Designing a minibinder for a conserved archaeal protein

The target is a conserved archaeal protein from Sulfolobus acidocaldarius, or possibly one domain of it.

Target sequence: MIRFTVCKDFPSHIKNQVWQIASDVKRMTEFWRGIKELNVVKNGDFYEGSVHFAFPASGKIRIEIENSLVRLVYLSGPMKGTQEISINETKLCSNWNVKLNFPYLLFERWIRDHFEQGARNALKRIVDSVQDSS

Starting binder, 78 residues: MSEEALKKAIEVAEELIEKMKEAGFSEAEISAVRAVLAAFLEYIKEDGDEEELKRFIAHLKRLIELVEEIRERRRRRR

Predicted structure:
Amino acid sequence: MIRFTVCKDFPSHIKNQVWQIASDVKRMTEFWRGIKELNVVKNGDFYEGSVHFAFPASGKIRIEIENSLVRLVYLSGPMKGTQEISINETKLCSNWNVKLNFPYLLFERWIRDHFEQGARNALKRIVDSVQDSS
Amino acid sequence: MSEEALKKAIEVAEELIEKMKEAGFSEAEISAVRAVLAAFLEYIKEDGDEEELKRFIAHLKRLIELVEEIRERRRRRR
Repeated sequence: MIRFTVCKDFPSHIKNQVWQIASDVKRMTEFWRGIKELNVVKNGDFYEGSVHFAFPASGKIRIEIENSLVRLVYLSGPMKGTQEISINETKLCSNWNVKLNFPYLLFERWIRDHFEQGARNALKRIVDSVQDSS
Repeated sequence: MSEEALKKAIEVAEELIEKMKEAGFSEAEISAVRAVLAAFLEYIKEDGDEEELKRFIAHLKRLIELVEEIRERRRRRR
């Protein structure tokens, strides 16, 4: 089981701009570079479709958006579980709770380190994009 | 990324596969692991760096040790 949380701080006056970028499903691959393609369509209150990861693996995904939370639900492929992107007044966070399928399970420690670093980089890109444009 | 480091990673990956065969893993299991190893090595070659490759090699070596332990347990069963 891969479980971790990483956060990026930001000054509170840019919270709304940070969230507008962080919750924009259409721009997600600009910031989450572990995702090469995200082919989803809106179906009511959520998105669903397919995800293609930077390592050549693919799966089914559902994306649920709430006021201060985006939940990526990985339904099939190399893993099952969730990544939740959340925001408060000063932090943008990524919370992971996924179980790897065989054979990826054999590489769990390496994959965890990879996901954690990728999440740190994505959160940084999001916050920096708001700060650099000011 | 150095050609030597990539060649070492391929050598260790091939050793892992050979050890899995010796330990009695199924053809389906071995085929799945080959596919994932190939995918990860290609990803590291295209988008990774030397430090990520070194960590990957270290992980493969730990997997080889685990597989050898599995082989010893299976060999001792009567």

The site is rich in nonpolar side chains. It combines the target's loop residues A54, F55, P56 and F102 with its helical residues P103, Y104, L106, F107, R109, W110 and H114.

Nothing here is measured in a lab: structures and outcomes are both computed predictions. Each step makes swaps in the baseline, the best binder so far. Residues belong to the binder unless marked as the target's.

1. What happens with L37A and E42R? Result: the design ranks lower, and the baseline stays. In helix 2, L37 rests against target F107, which alanine hardly reaches. Position 42 goes from no steady contact to grazing target P56. Lost nonpolar packing is a likely cause, though the swaps are not tested separately.

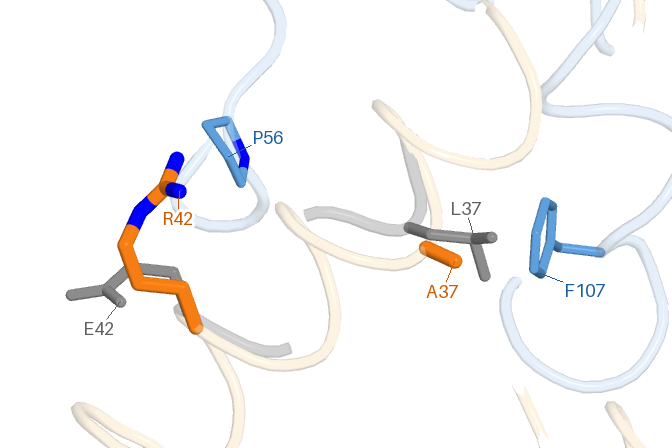
L37A and E42R near target P56 and F107, with old side chains gray, new ones orange and target residues blue. Only one of the repeated predictions is pictured each time, with dashes for its possible hydrogen bonds; the description keeps to bonds found in a majority of the models.

2. How do A39G and F40L fare? Result: the ranking is about unchanged, and neither is kept. Glycine gives up most of alanine's contact with target P56. F40, in helix 2, spans target F55, Y104, F107, W110 and I111, while leucine retains only the two phenylalanines. A smaller hydrophobic side chain appears sufficient here.

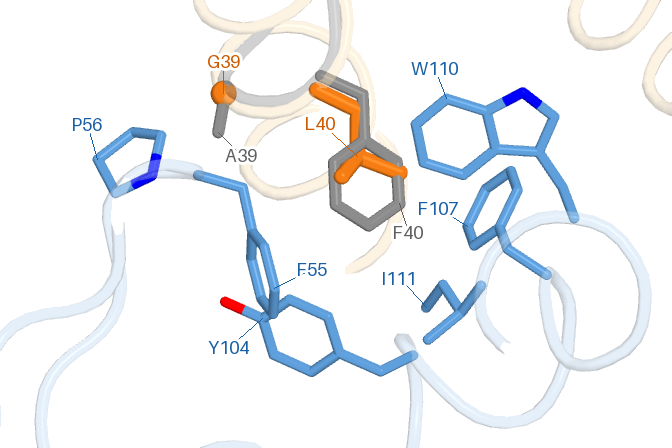
F40L and A39G with target F55, P56, Y104, F107, W110 and I111.

3. What do L63A and E69K do in helix 3? Result: predicted binding holds about level, so the baseline stands. Alanine keeps leucine's contact with target F107 but loses target L106, and neither residue at 69 has a steady partner. New packing by L16, M20 and F25 may offset contacts lost by F40, Y43 and F56.

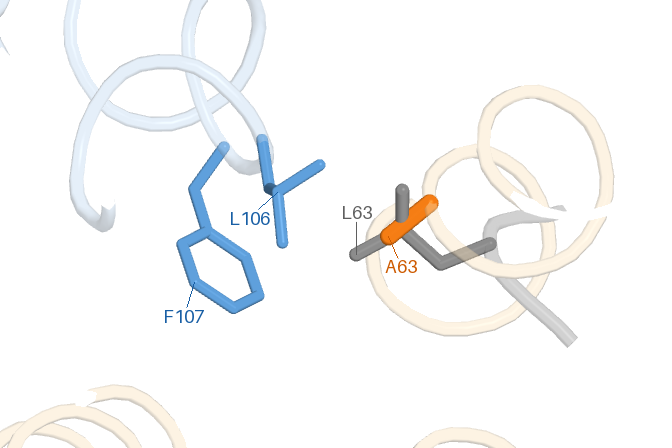
L63A beside target L106 and F107.

4. What follows from A39V, H59I and L63V? Result: the design ranks far lower and is dropped. H59, in helix 3, lies against target F107 and W110 and hydrogen-bonds to the backbone of target L106. Isoleucine's side chain cannot make that bond and retains only the tryptophan. Position 39 shifts from target P56 to target F55, while V63 keeps leucine's partners. All three newcomers are beta-branched, which may suit these helices poorly.

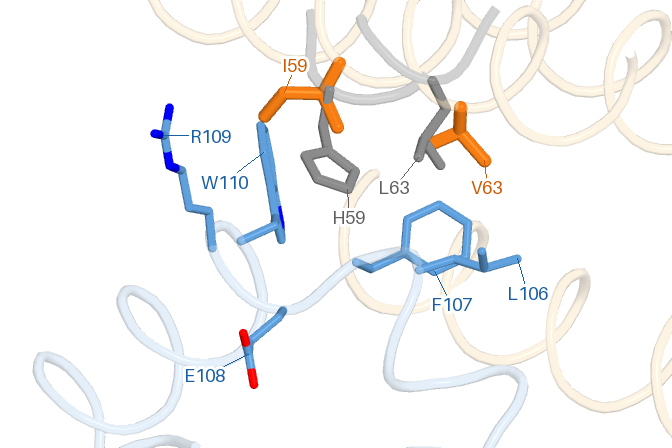
H59I and L63V beside target residues L106 through W110.

5. How about V36W with R62E? Result: the pair is predicted to impair binding and is set aside. In helix 2, V36 contacts target P103, Y104 and F107. Tryptophan keeps target Y104 and reaches target F55 and P56, hydrogen-bonding to the proline's backbone. However, F40 loses much of its aromatic packing, which suggests crowding. R62E removes a positive charge near target R109 without forming a steady contact.

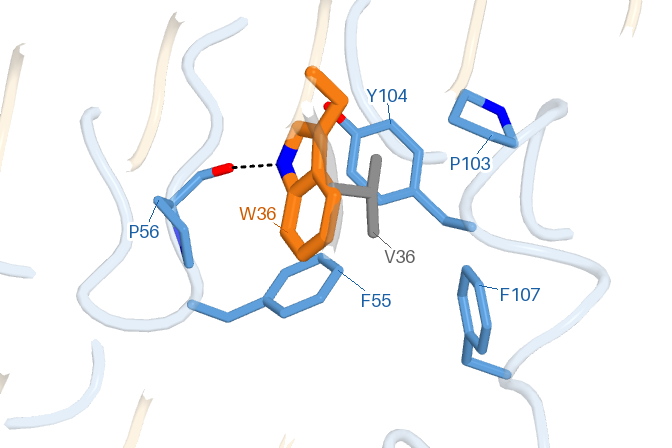
V36W among target F55, P56, P103, Y104 and F107.

6. What comes of H59S and L63A? Result: the design ranks higher and becomes the baseline. Serine keeps histidine's packing on target W110, and alanine keeps leucine's on target L106, but neither packs on target F107. L16 now meets that ring, V33 reaches target F102, and E52 reaches target H114, which loses its hydrogen bond to Y43. Smaller side chains may let helix 3 settle more comfortably.

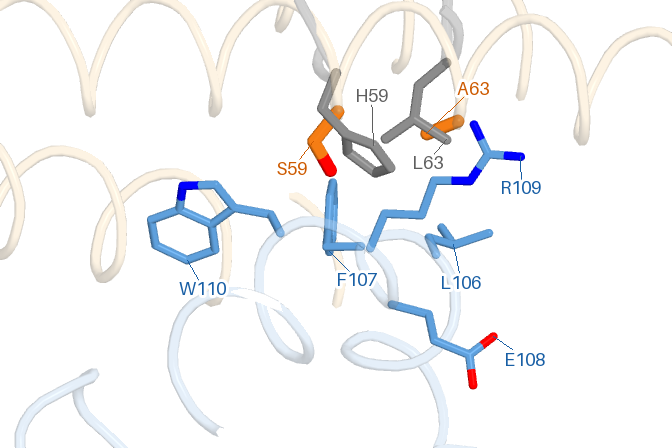
H59S and L63A beside target residues L106 through W110.

7. Where do F40M, E52Y and E68D leave the design? Result: it ranks far lower, and none is kept. Methionine holds target F107, W110 and I111 but loses target F55 and Y104. In helix 3, tyrosine stays against target W110 yet gives up glutamate's packing and hydrogen bond with target H114. Either loss could matter. Position 68 has no steady contact before or after.

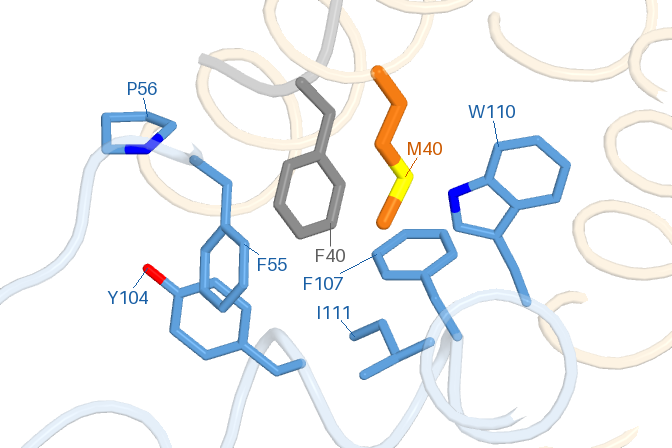
F40M with target F55, Y104, F107, W110 and I111.

8. What is the effect of E29W, A32V and E52M? Result: they are predicted to impair binding severely, so the baseline stays. Positions 29 and 32 in helix 2 still meet target F102 and P103, respectively. M52 makes a backbone hydrogen bond to target W110 but loses glutamate's packing there and its hold on target H114. V33, V36 and Y43 also shed contacts, and a new salt bridge from R55 to target D113 apparently cannot compensate.

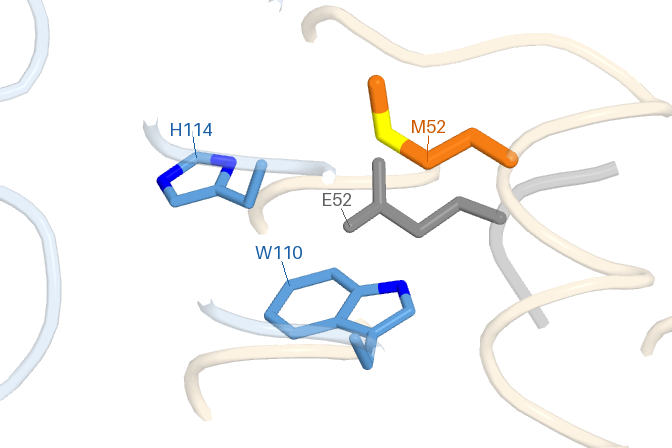
E52M beside target W110 and H114.

9. How does A32E do alongside F40M? Result: the variant ranks lower and is discarded. Methionine again lacks phenylalanine's contacts with target F55 and Y104. Position 32 still touches target P103, but now places a charge against a nonpolar ring. Both changes may carry a cost.

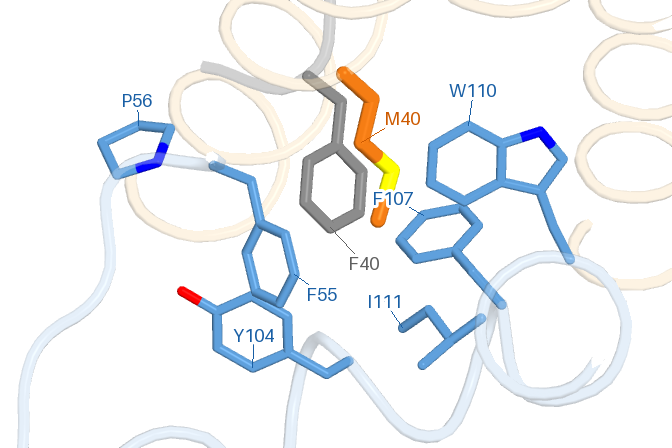
F40M among target F55, P56, Y104, F107, W110 and I111.

10. What happens with F40Q and L60V? Result: the design ranks far lower and is not kept. In the baseline, F40 sits among the target's aromatic rings and L60, in helix 3, grazes target F107. The variant cannot be placed reliably, so its contacts are unknown. A polar amide would plausibly suit this oily patch poorly.

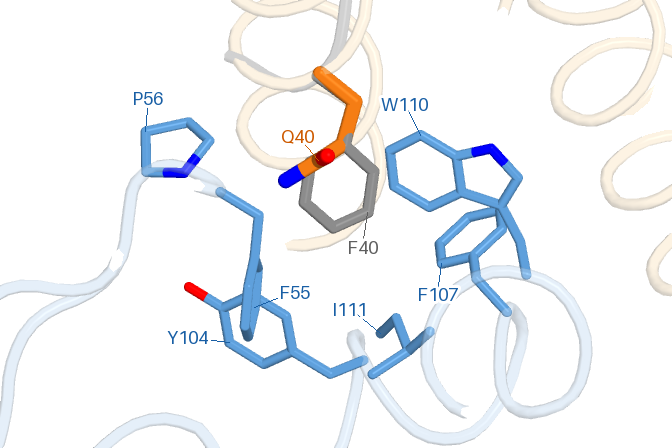
F40Q, overlaid on the earlier design's pose, with target F55, Y104, F107 and W110.

11. How do F40L and A63G fare? Result: they are predicted to improve binding, and both enter the baseline. Leucine keeps target F55, F107 and W110 while releasing target Y104 and I111. Glycine only brushes target L106, where alanine packed. M20 and F25 gain contacts around target F102, while L16 leaves target F107 and E52 leaves target H114. Since F40L brings no gain in step 2, the benefit may depend on a slimmer helix 3.

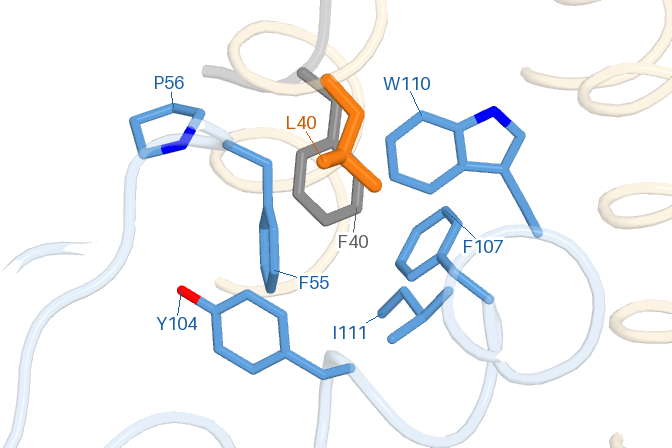
F40L with target F55, Y104, F107, W110 and I111.

12. What do A32S, E52Y and R55H bring? Result: the variant ranks far lower, leaving the baseline in place. Serine loosens alanine's contact with target P103. Y52 keeps the packing on target W110 and adds a backbone hydrogen bond. In helix 3, H55 hydrogen-bonds to target D113, which arginine only skimmed. These contacts do not readily explain so large a fall.

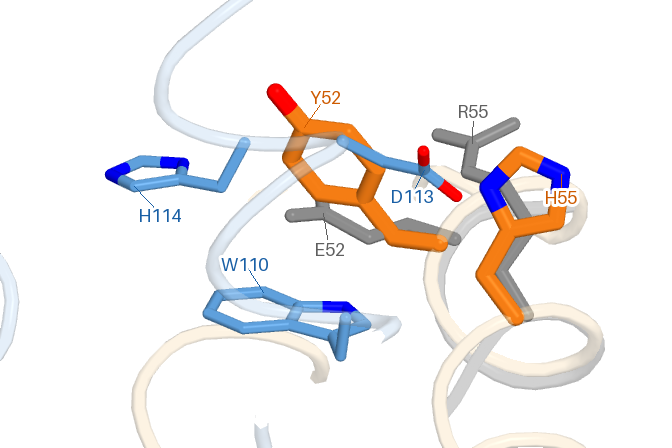
E52Y and R55H near target W110, D113 and H114.

13. What follows from A58D, K61R and R62D? Result: the design ranks higher, and all three carry forward. None of these helix 3 positions has a steady target contact beforehand. Now D62 forms a salt bridge with target R109 and D58 lightly touches it, while R61 stays unengaged. Charge complementarity is the likeliest explanation.

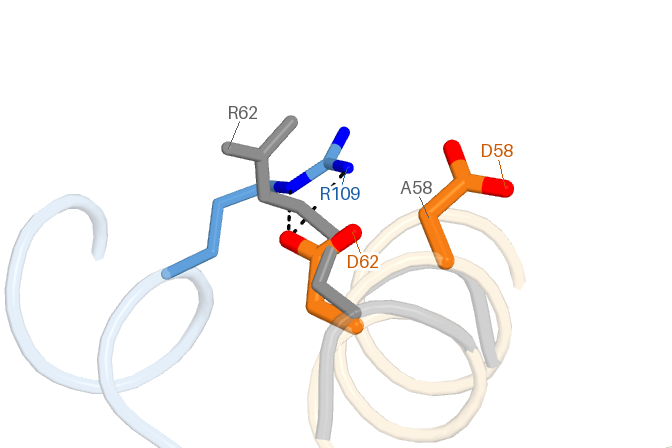
R62D and A58D beside target R109.

14. How about L40M, S59F and D62S? Result: they are predicted to impair binding greatly and are dropped. No dependable pose emerges, so only the old contacts offer clues. L40 sits against the target's aromatic rings, S59 hydrogen-bonds to the target backbone, and D62 pairs with target R109. Phenylalanine replaces a hydroxyl with bulk, and serine at 62 removes the charge, so several causes are possible.

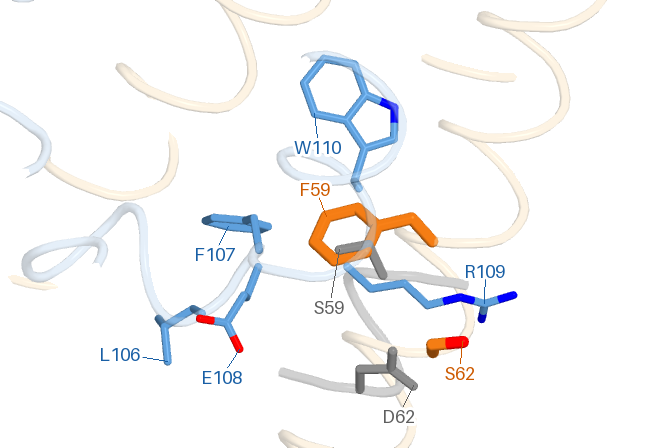
S59F and D62S with target residues L106 through W110.

15. Where do L60N and V67L leave the design? Result: it ranks far lower, and the baseline holds. L60 by now packs against target F107, which polar asparagine scarcely touches. Farther along helix 3, L67 meets target L106 more fully than valine does, but M20 and Y43 lose packing. Weaker hydrophobic cover for target F107 probably contributes.

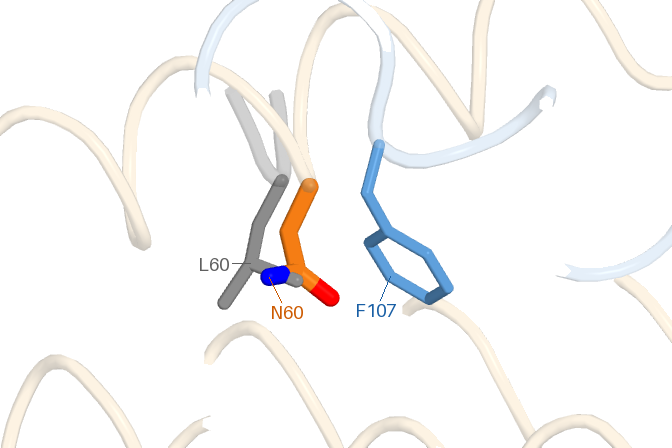
L60N beside target F107.

16. What comes of E42R, D47E and G63P? Result: the design ranks higher and becomes the baseline. Proline packs against target L106, which glycine only brushed. Positions 42 and 47 in helix 2 have no steady partners before or after. D58 gains a salt bridge and a backbone hydrogen bond with target R109, and A32 meets target P103, although M20 and F25 lose contacts. Proline often disrupts helices, but here it may help position helix 3.

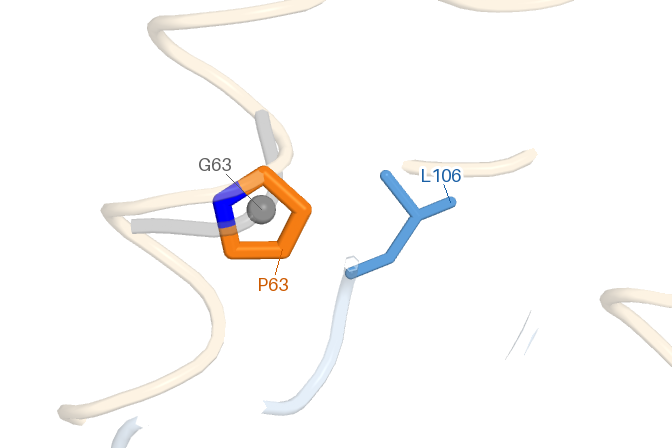
G63P beside target L106.

The best design is the one from step 16, which ranks far higher than the start and has a confidently predicted interface. It carries F40L, E42R, D47E, A58D, H59S, K61R, R62D and L63P.

Final sequence: MSEEALKKAIEVAEELIEKMKEAGFSEAEISAVRAVLAALLRYIKEEGDEEELKRFIDSLRDPIELVEEIRERRRRRR

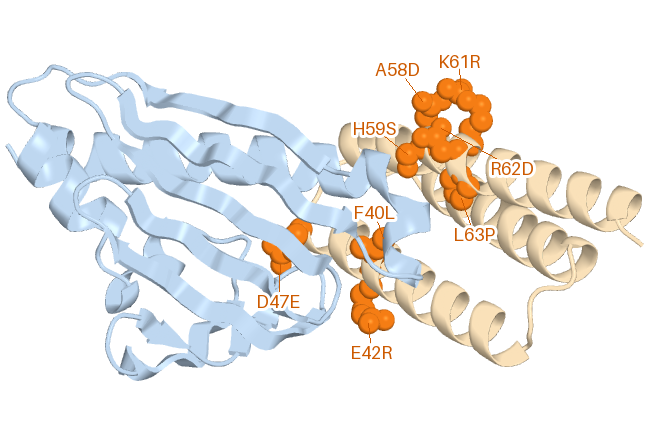
The final complex, with the target pale blue, the binder pale orange and side chains that differ from the start as orange spheres.

For this target, the predictions favor a hydrophobic face on helix 2. Compact A32 and V36 sit at target P103, leucine or phenylalanine at 40 meets target F55, F107 and W110, and Y43 reaches from target A54 to target H114. L37 and, from helix 3, L60 cover target F107. Elsewhere on helix 3, they favor serine at 59, a compact residue such as proline at 63, and aspartates at 58 and 62 facing target R109.

The predictions disfavor methionine or glutamine at 40, bulky hydrophobic residues at 36 or 59, trimming L37, making 60 polar, and replacing E52 with tyrosine or methionine. Because every step combines swaps, each single-position preference remains an inference.